The target is a CinA C-terminal domain-containing protein from Mycobacteriales.

Target sequence: MSEAARRVVHGFSSAGVTIACAESLTAGLLSATVATVPGASAVLRGGVVVYATELKASLGGVPRDVLDADGAVAPTTARYLAAHIRETCGATLGVALTGVAGPEPQEGKPVGQVFIGIADGKQATAQLAGNVLFRHNYADKQATSDIIIGGHRETIRRLSVSAALSSCCDWLAEFDVDGKQRR

Starting minibinder sequence: GVTRRDLKKEILEILEDAGVDPSDVPGLDELDDDDSDEPLLIEIPYPPAGSSSSGGAKRARLIHIPSADSDDDYTLEDAMEELRELRREVRAR

Co-folded model of the target and the binder:
């Protein structure tokens, strides 16, 4: 059972807030990981698997022109996925994962390039999962511009889930009961 | 079997080939303990194809180093294989 998933379920449940997930490369692994934790039903609203690129538009709510211009693996795509799944599921926070698990590159993007989108109704943001992982392991060090996750396909998928859960925890740490800004 | 010290040696070779100072890579000293229970994530910076001196994004590979007694599918030998592939990429530059 993931320690990060326990933190998300405990923290979100205590705060009375929820998540919904839009997953590409992880294909349900983020949702499934959260679901291993007792009490997850109070936190996980639902989600979609948008594995095929065209489903990111038809099921994931990404505008067709954004997909045509930026592709499936892009920060803009991750932001739209997160915003849409939040609205669709009626969740407090939408979380999206799109990236290249390998073994082959996709859209000219390298294996291990993974974007995390999060959306809370006031803003939608995106980060590279590699940069989130680095920041959570080395809080007082500067990251490079783009961190690519190494490893086999399953390593990339598992670390992407860990990075997404860490992003949820970061969001929660700045959440207050009356709004999204720090006090 | 492959040890954390073996991985550190390979990482140091990659950094030398890439012209990167090892003091710029957090976590390397943790690899001196072959019996550690702590998994590690090591960021290995490497030059992108072509010039890295102008406007282009710099890149790093995040390498997962499992704990010595982990029952995870990803092993120290898997990490060594990935490091050797990265080294070939760096040397081809």
């Amino acid at each position: 059972m993931s320690e990060a998933a326990r933190r998300v379920v405990h923290g979100f449940s205590s705060a009375g807030v929820t998540i919904a997930c839009a997953e590409s490369l992880t294909a349900g692994l983020l949702s499934a990981t959260v679901a291993t934790v007792p009490g997850a039903s109070a936190v996980l609203r639902g989600g979609v698997v948008v594995y095929a690129t065209e489903l990111k538009a038809s099921l994931g709510g990404v505008p067709r022109d954004v997909l045509d211009a930026d592709g499936a693996v892009a920060p803009t795509t991750a932001r739209y996925l997160a915003a849409h799944i939040r609205e669709t599921c009626g969740a407090t926070l939408g979380v999206a994962l799109t990236g290249v698990a390998g073994p082959e590159p996709q859209e000219g993007k390298p294996v291990g390039q993974v974007f995390i989108g999060i959306a809370d109704g006031k803003q939608a943001t995106a980060q590279l999962a590699g940069n989130v992982l680095f920041r959570h392991n080395y809080a007082d060090k500067q990251a490079t511009s783009d961190i690519i996750i190494g490893g086999h396909r399953e390593t990339i998928r598992r670390l992407s889930v860990s990075a997404a859960l860490s992003s949820c925890c970061d969001w929660l740490a700045e959440f207050d009961v009356d709004g999204k800004q720090r006090r | 079997g492959v040890t954390r010290r073996d991985l550190k040696k390979e990482i140091l070779e990659i950094l030398e080939d890439a012209g990167v100072d090892p003091s710029d890579v957090p976590g390397l000293d943790e690899l001196d303990d072959d019996d550690s229970d702590e998994p590690l994530l090591i960021e290995i910076p490497y030059p992108p194809a072509g010039s890295s001196s102008s406007g282009g994004a710099k890149r790093a590979r995040l390498i997962h180093i499992p704990s010595a007694d982990s029952d995870d599918d990803y092993t120290l030998e898997d990490a060594m294989e990935e490091l050797r592939e990265l080294r070939r990429e760096v040397r081809a530059r």

All structures and binding outcomes here are computed predictions, untested by experiment.

The first candidate carries D72→L in a binder loop, and predicted binding is unchanged. The aspartate forms a salt bridge with target R158, whereas leucine rests against that arginine. Nonpolar contact may compensate for the lost charge pair. The starting design remains the baseline.

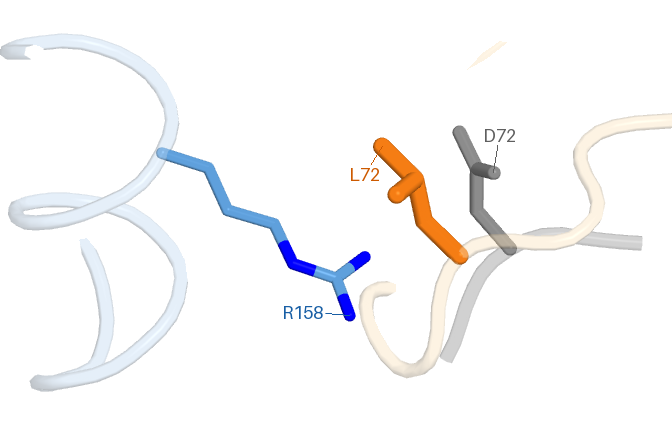
D72→L beside target R158, with the old side chain gray, the new one orange and target residues blue. Each close-up shows one of several predicted models, with close polar atoms joined by dashes; the description keeps to bonds found in a majority of the models.

Pairing R59→Y in strand 2 with Y74→R in a loop also leaves predicted affinity level. Tyrosine 59 keeps the contacts with target P110 and I148, adds D146 and hydrogen-bonds to Q113. Arginine 74 hydrogen-bonds to target T155 but leaves G151. Gains and losses may cancel, and neither mutation is kept.

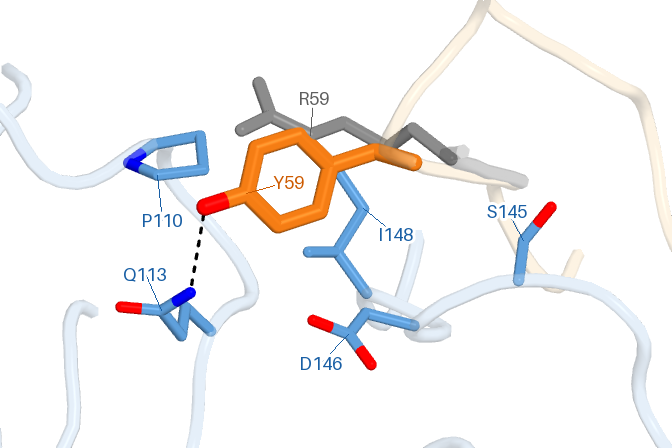
R59→Y with target P110, Q113, D146 and I148.

E82→Q, in helix 3, comes out behind in the prediction. Glutamine preserves the hydrogen bond to the backbone of target G151 but loses contact with G150, and binder D72 loses its salt bridge. Glutamate may help seat this side of the binder, and it stays.

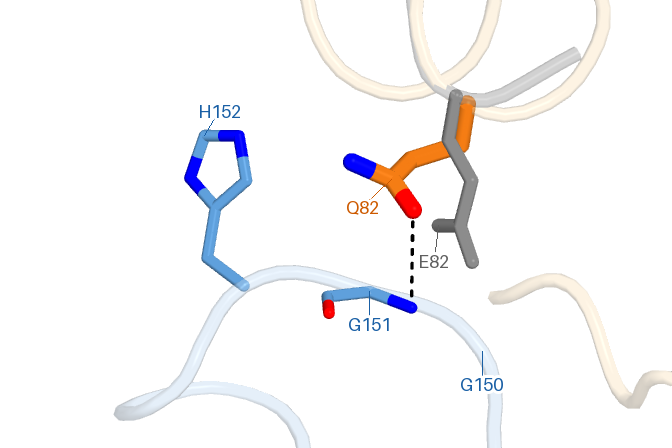
E82→Q beside target G150, G151 and H152.

With R59→M in strand 2 and D78→L in helix 3, the model finds binding about as likely as before. Methionine retains target P110 but not I148, while leucine only grazes target H152, against which the aspartate lay. New contacts from binder P48 and H64 may offset these losses. The baseline stands.

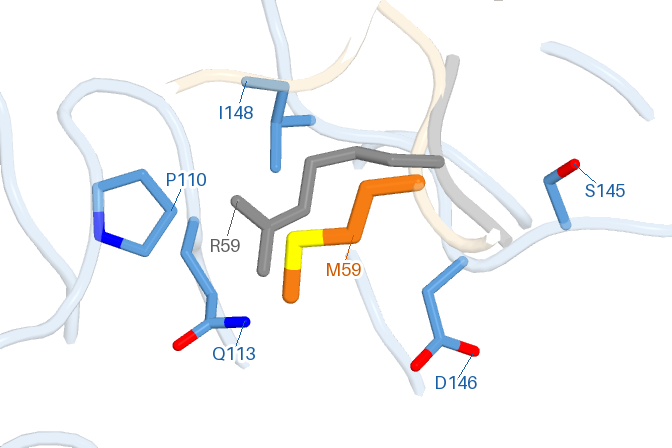
R59→M near target P110 and I148.

E43→W, in strand 1, increases predicted affinity. Glutamate lies against target F134 and I147, a hydrophobic setting for a charge. Tryptophan keeps both and extends to target L133, N137 and Y138, so an aromatic ring probably suits this patch better. Although binder L41 and L62 give up some contact, this becomes the baseline.

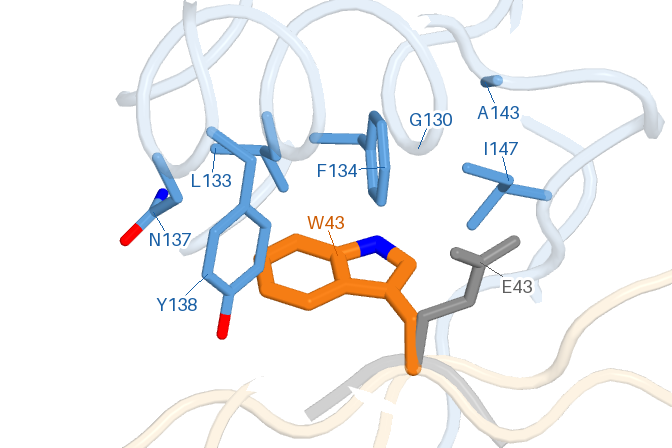
E43→W among target L133, F134, N137, Y138 and I147.

On this background, the loop mutation D72→I is expected to hurt. The aspartate now only brushes target R158, and isoleucine finds no lasting partner. So small a contact change does not readily explain the drop. D72 is retained.

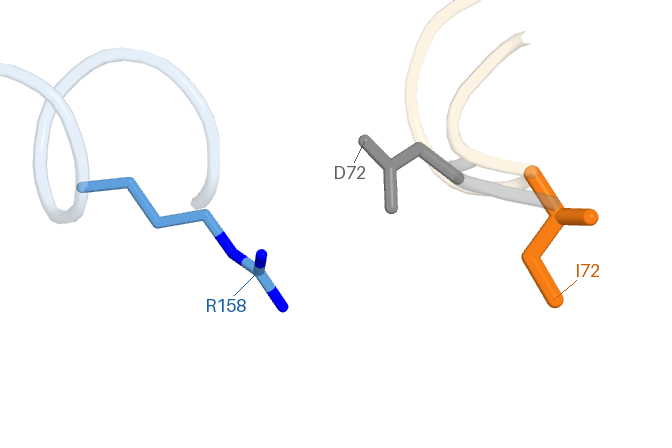
D72→I near target R158.

Combining L62→Q in strand 2 with D78→I in helix 3 sharply reduces predicted binding, and the model cannot place the binder reliably. In the baseline, L62 touches target L133 and pairs its backbone with I148 and G150, while D78 meets target H152. A polar amide beside L133 is a plausible liability, but either mutation could be responsible. Both are dropped.

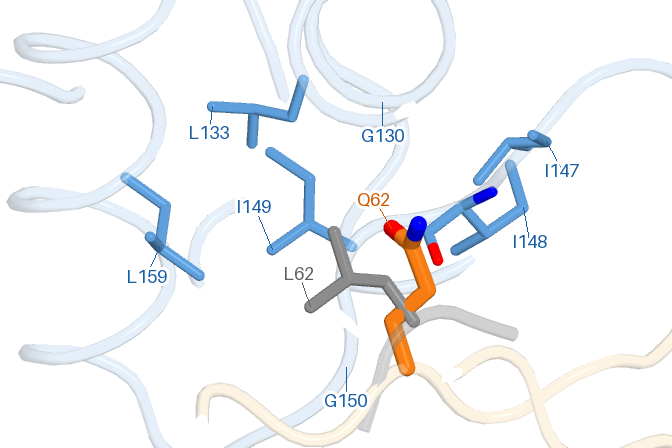
L62→Q with target L133, I147, I148 and G150.

A candidate with R61→A in strand 2 and Y74→H in the loop is far less likely to bind, by the model. The arginine lies along target I148 and G150, and the tyrosine covers target G151 and H152. Shrinking both may remove support along that stretch, but there is no trustworthy bound structure to check, and the pair is discarded.

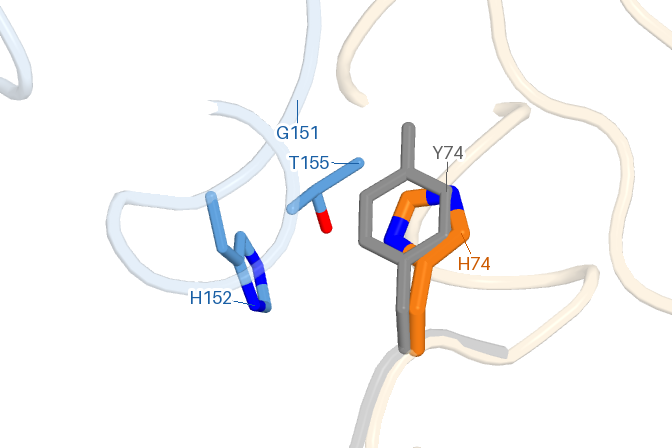
Y74→H, laid onto the baseline's pose, near target G151, H152 and T155.

A60→S, in strand 2, makes no appreciable difference to predicted binding. The backbone hydrogen bonds to target D146 and I148 persist, and serine adds a hydrogen bond to S145 and contact with I147. A hydroxyl must shed water to form such a bond, which may cancel its benefit. Alanine stays.

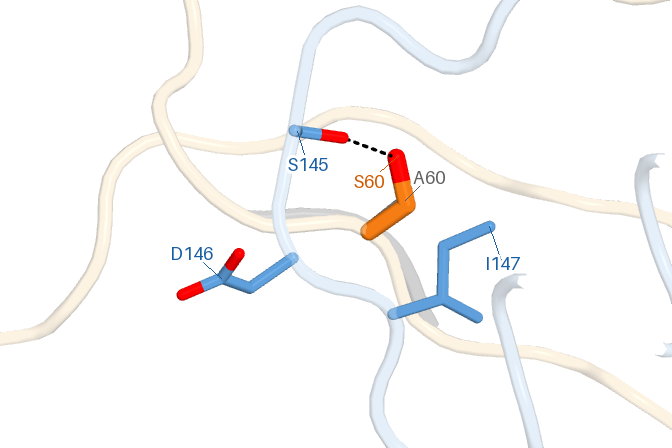
A60→S beside target S145, D146 and I147.

Together, W43→Y in strand 1 and H64→P in strand 2 come out ahead in the prediction. Tyrosine covers less than tryptophan but holds target F134 and I147 and hydrogen-bonds to S145. Where histidine met only target T155, proline also reaches G150, G151 and L159. Its compact ring may fit this surface more closely, though the gain cannot be assigned to either mutation alone. Both enter the baseline.

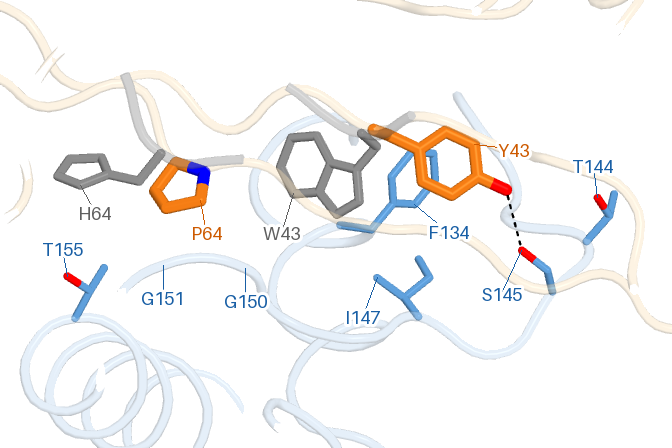
W43→Y and H64→P with target F134, S145, I147, G150, G151 and T155.

Predicted affinity holds steady with A57→P, in the loop before strand 2. Neither residue makes lasting contact with the target, which probably explains the tolerance. Binder D72 regains its salt bridge to target R158 without evident benefit, and the mutation is not adopted.

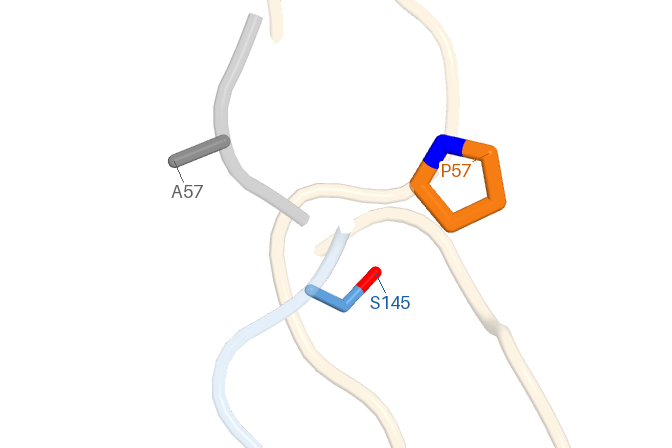
A57→P near target S145, with the old binder laid onto the new pose.

D78→Q, in helix 3, decreases predicted affinity. Aspartate sits against target H152, while glutamine has no stable partner. That loss may matter, although leucine weakened the same contact at no net cost in an earlier double mutant. D78 remains.

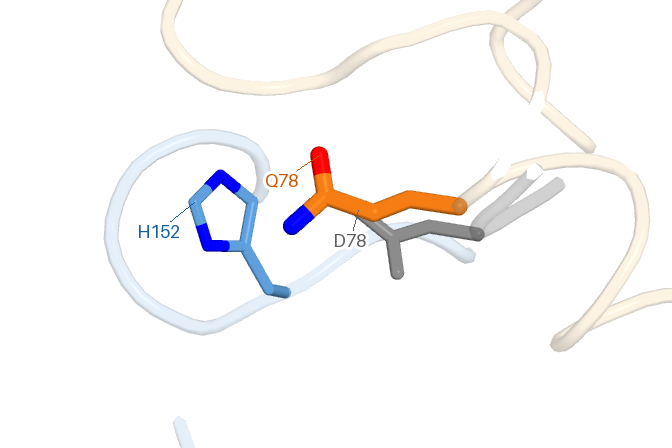
D78→Q near target H152.

Introducing L62→W in strand 2 and E82→Y in helix 3 puts the candidate far behind in the prediction. Tryptophan keeps the backbone pairing and spreads from target L133 to G130, F134, N137, Y138 and I147. Tyrosine loses glutamate's hydrogen bond to target G151. Crowding near binder Y43, the missing bond, or both could be at fault: more contact need not mean a better fit. Neither is kept.

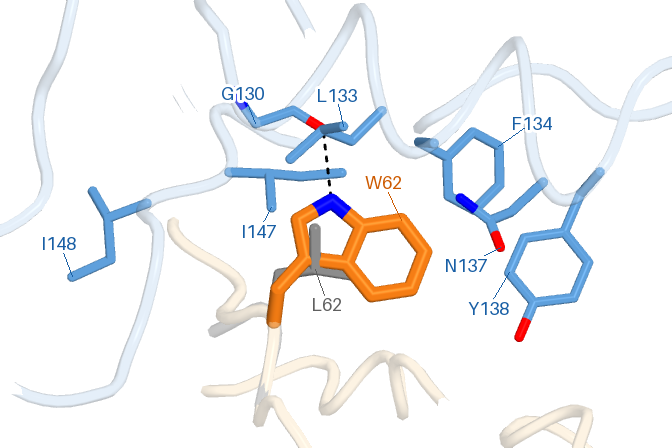
L62→W among target G130, L133, F134, N137, Y138 and I147.

R61→L in strand 2, together with Y74→L in the loop, is expected to hurt. Arginine's contact with target I148 and tyrosine's with G151 and H152 give way to glancing touches. Leucine may lack the reach of one or the flat face of the other. The baseline is retained.

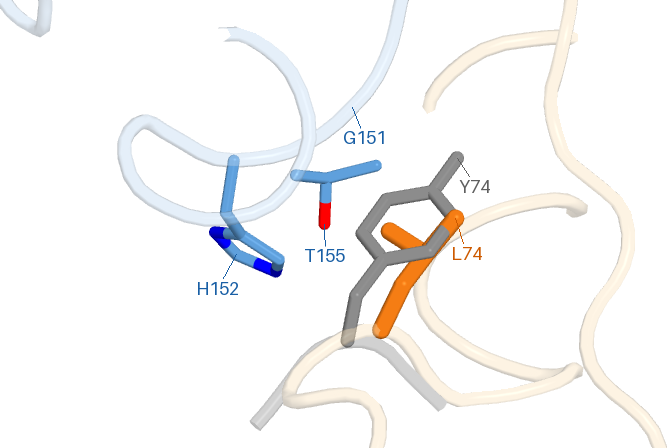
Y74→L near target G151, H152 and T155.

Predicted binding is reduced by K58→Y in strand 2 plus E82→T in helix 3. Position 58 loses its backbone hydrogen bond to target D146, and the short threonine no longer bonds to target G151. Either loss could loosen the interface, and the pair is set aside.

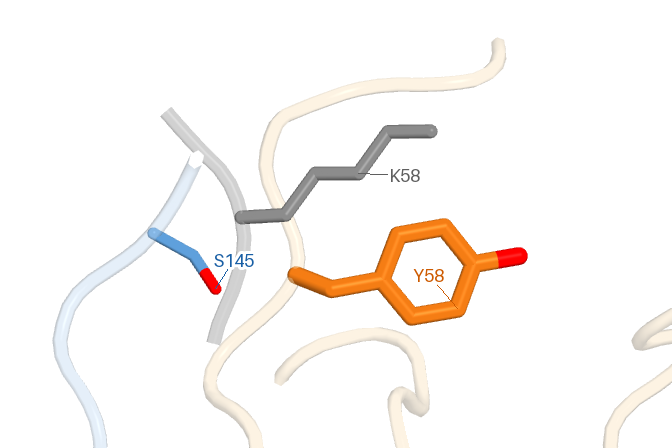
K58→Y near target S145.

With I42→S in strand 1, predicted binding is improved. Both residues merely skim target Y138, so the effect appears indirect. Binder Y43 gains a hydrogen bond to the backbone of target T144, and binder L62 gains contact with target G130 and F134. The smaller residue may let the strands settle closer to the target. The mutation is kept.

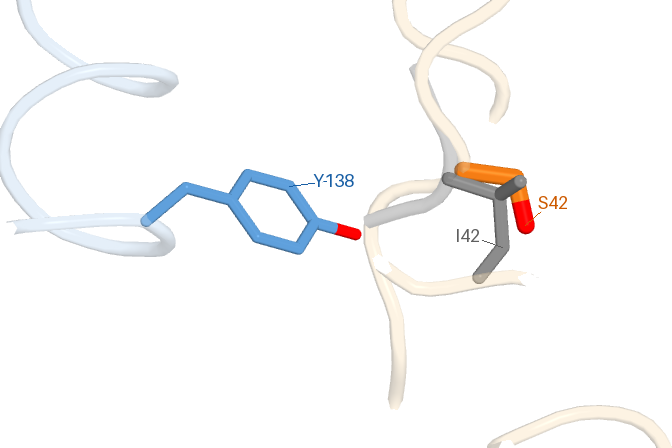
I42→S near target Y138.

This last candidate is the best overall. It differs from the start by I42→S, E43→Y and H64→P, and comes out far ahead of it in the prediction, with a confidently modelled interface.

Final sequence: GVTRRDLKKEILEILEDAGVDPSDVPGLDELDDDDSDEPLLSYIPYPPAGSSSSGGAKRARLIPIPSADSDDDYTLEDAMEELRELRREVRAR

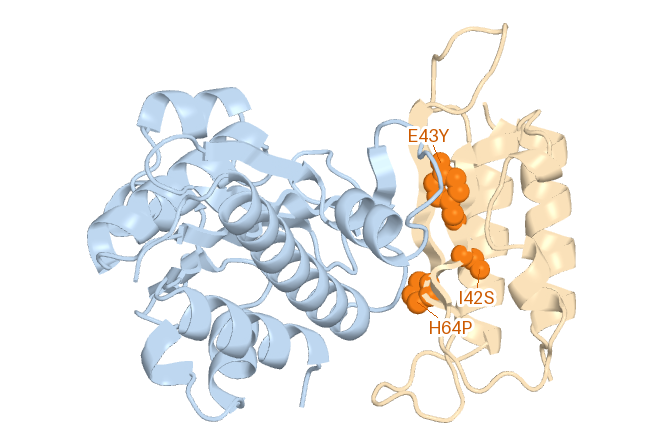
The final complex, with the target pale blue, the binder pale orange and the side chains that differ from the start as orange spheres.

The predictions favor a binder whose strand 2 pairs, through the backbones of A60 and L62, with target D146, I148 and G150. Beside it, the hydrophobic patch of target L133, F134 and I147 is best served by an aromatic residue at binder position 43, with leucines retained at 41 and 62. Serine is preferred to isoleucine at 42, and proline at 64 is favored in combination with Y43. Around target G150 to H152, the best design keeps binder Y74's ring, D78, and E82, whose carboxylate accepts a backbone hydrogen bond.

Binder positions 57, 59 and 60 tolerate the substitutions tried. The predictions disfavor glutamine at 78 or 82 and isoleucine at 72. They also caution against polar or bulky residues at 62 and smaller ones at 61 and 74, although that evidence comes only from paired mutations.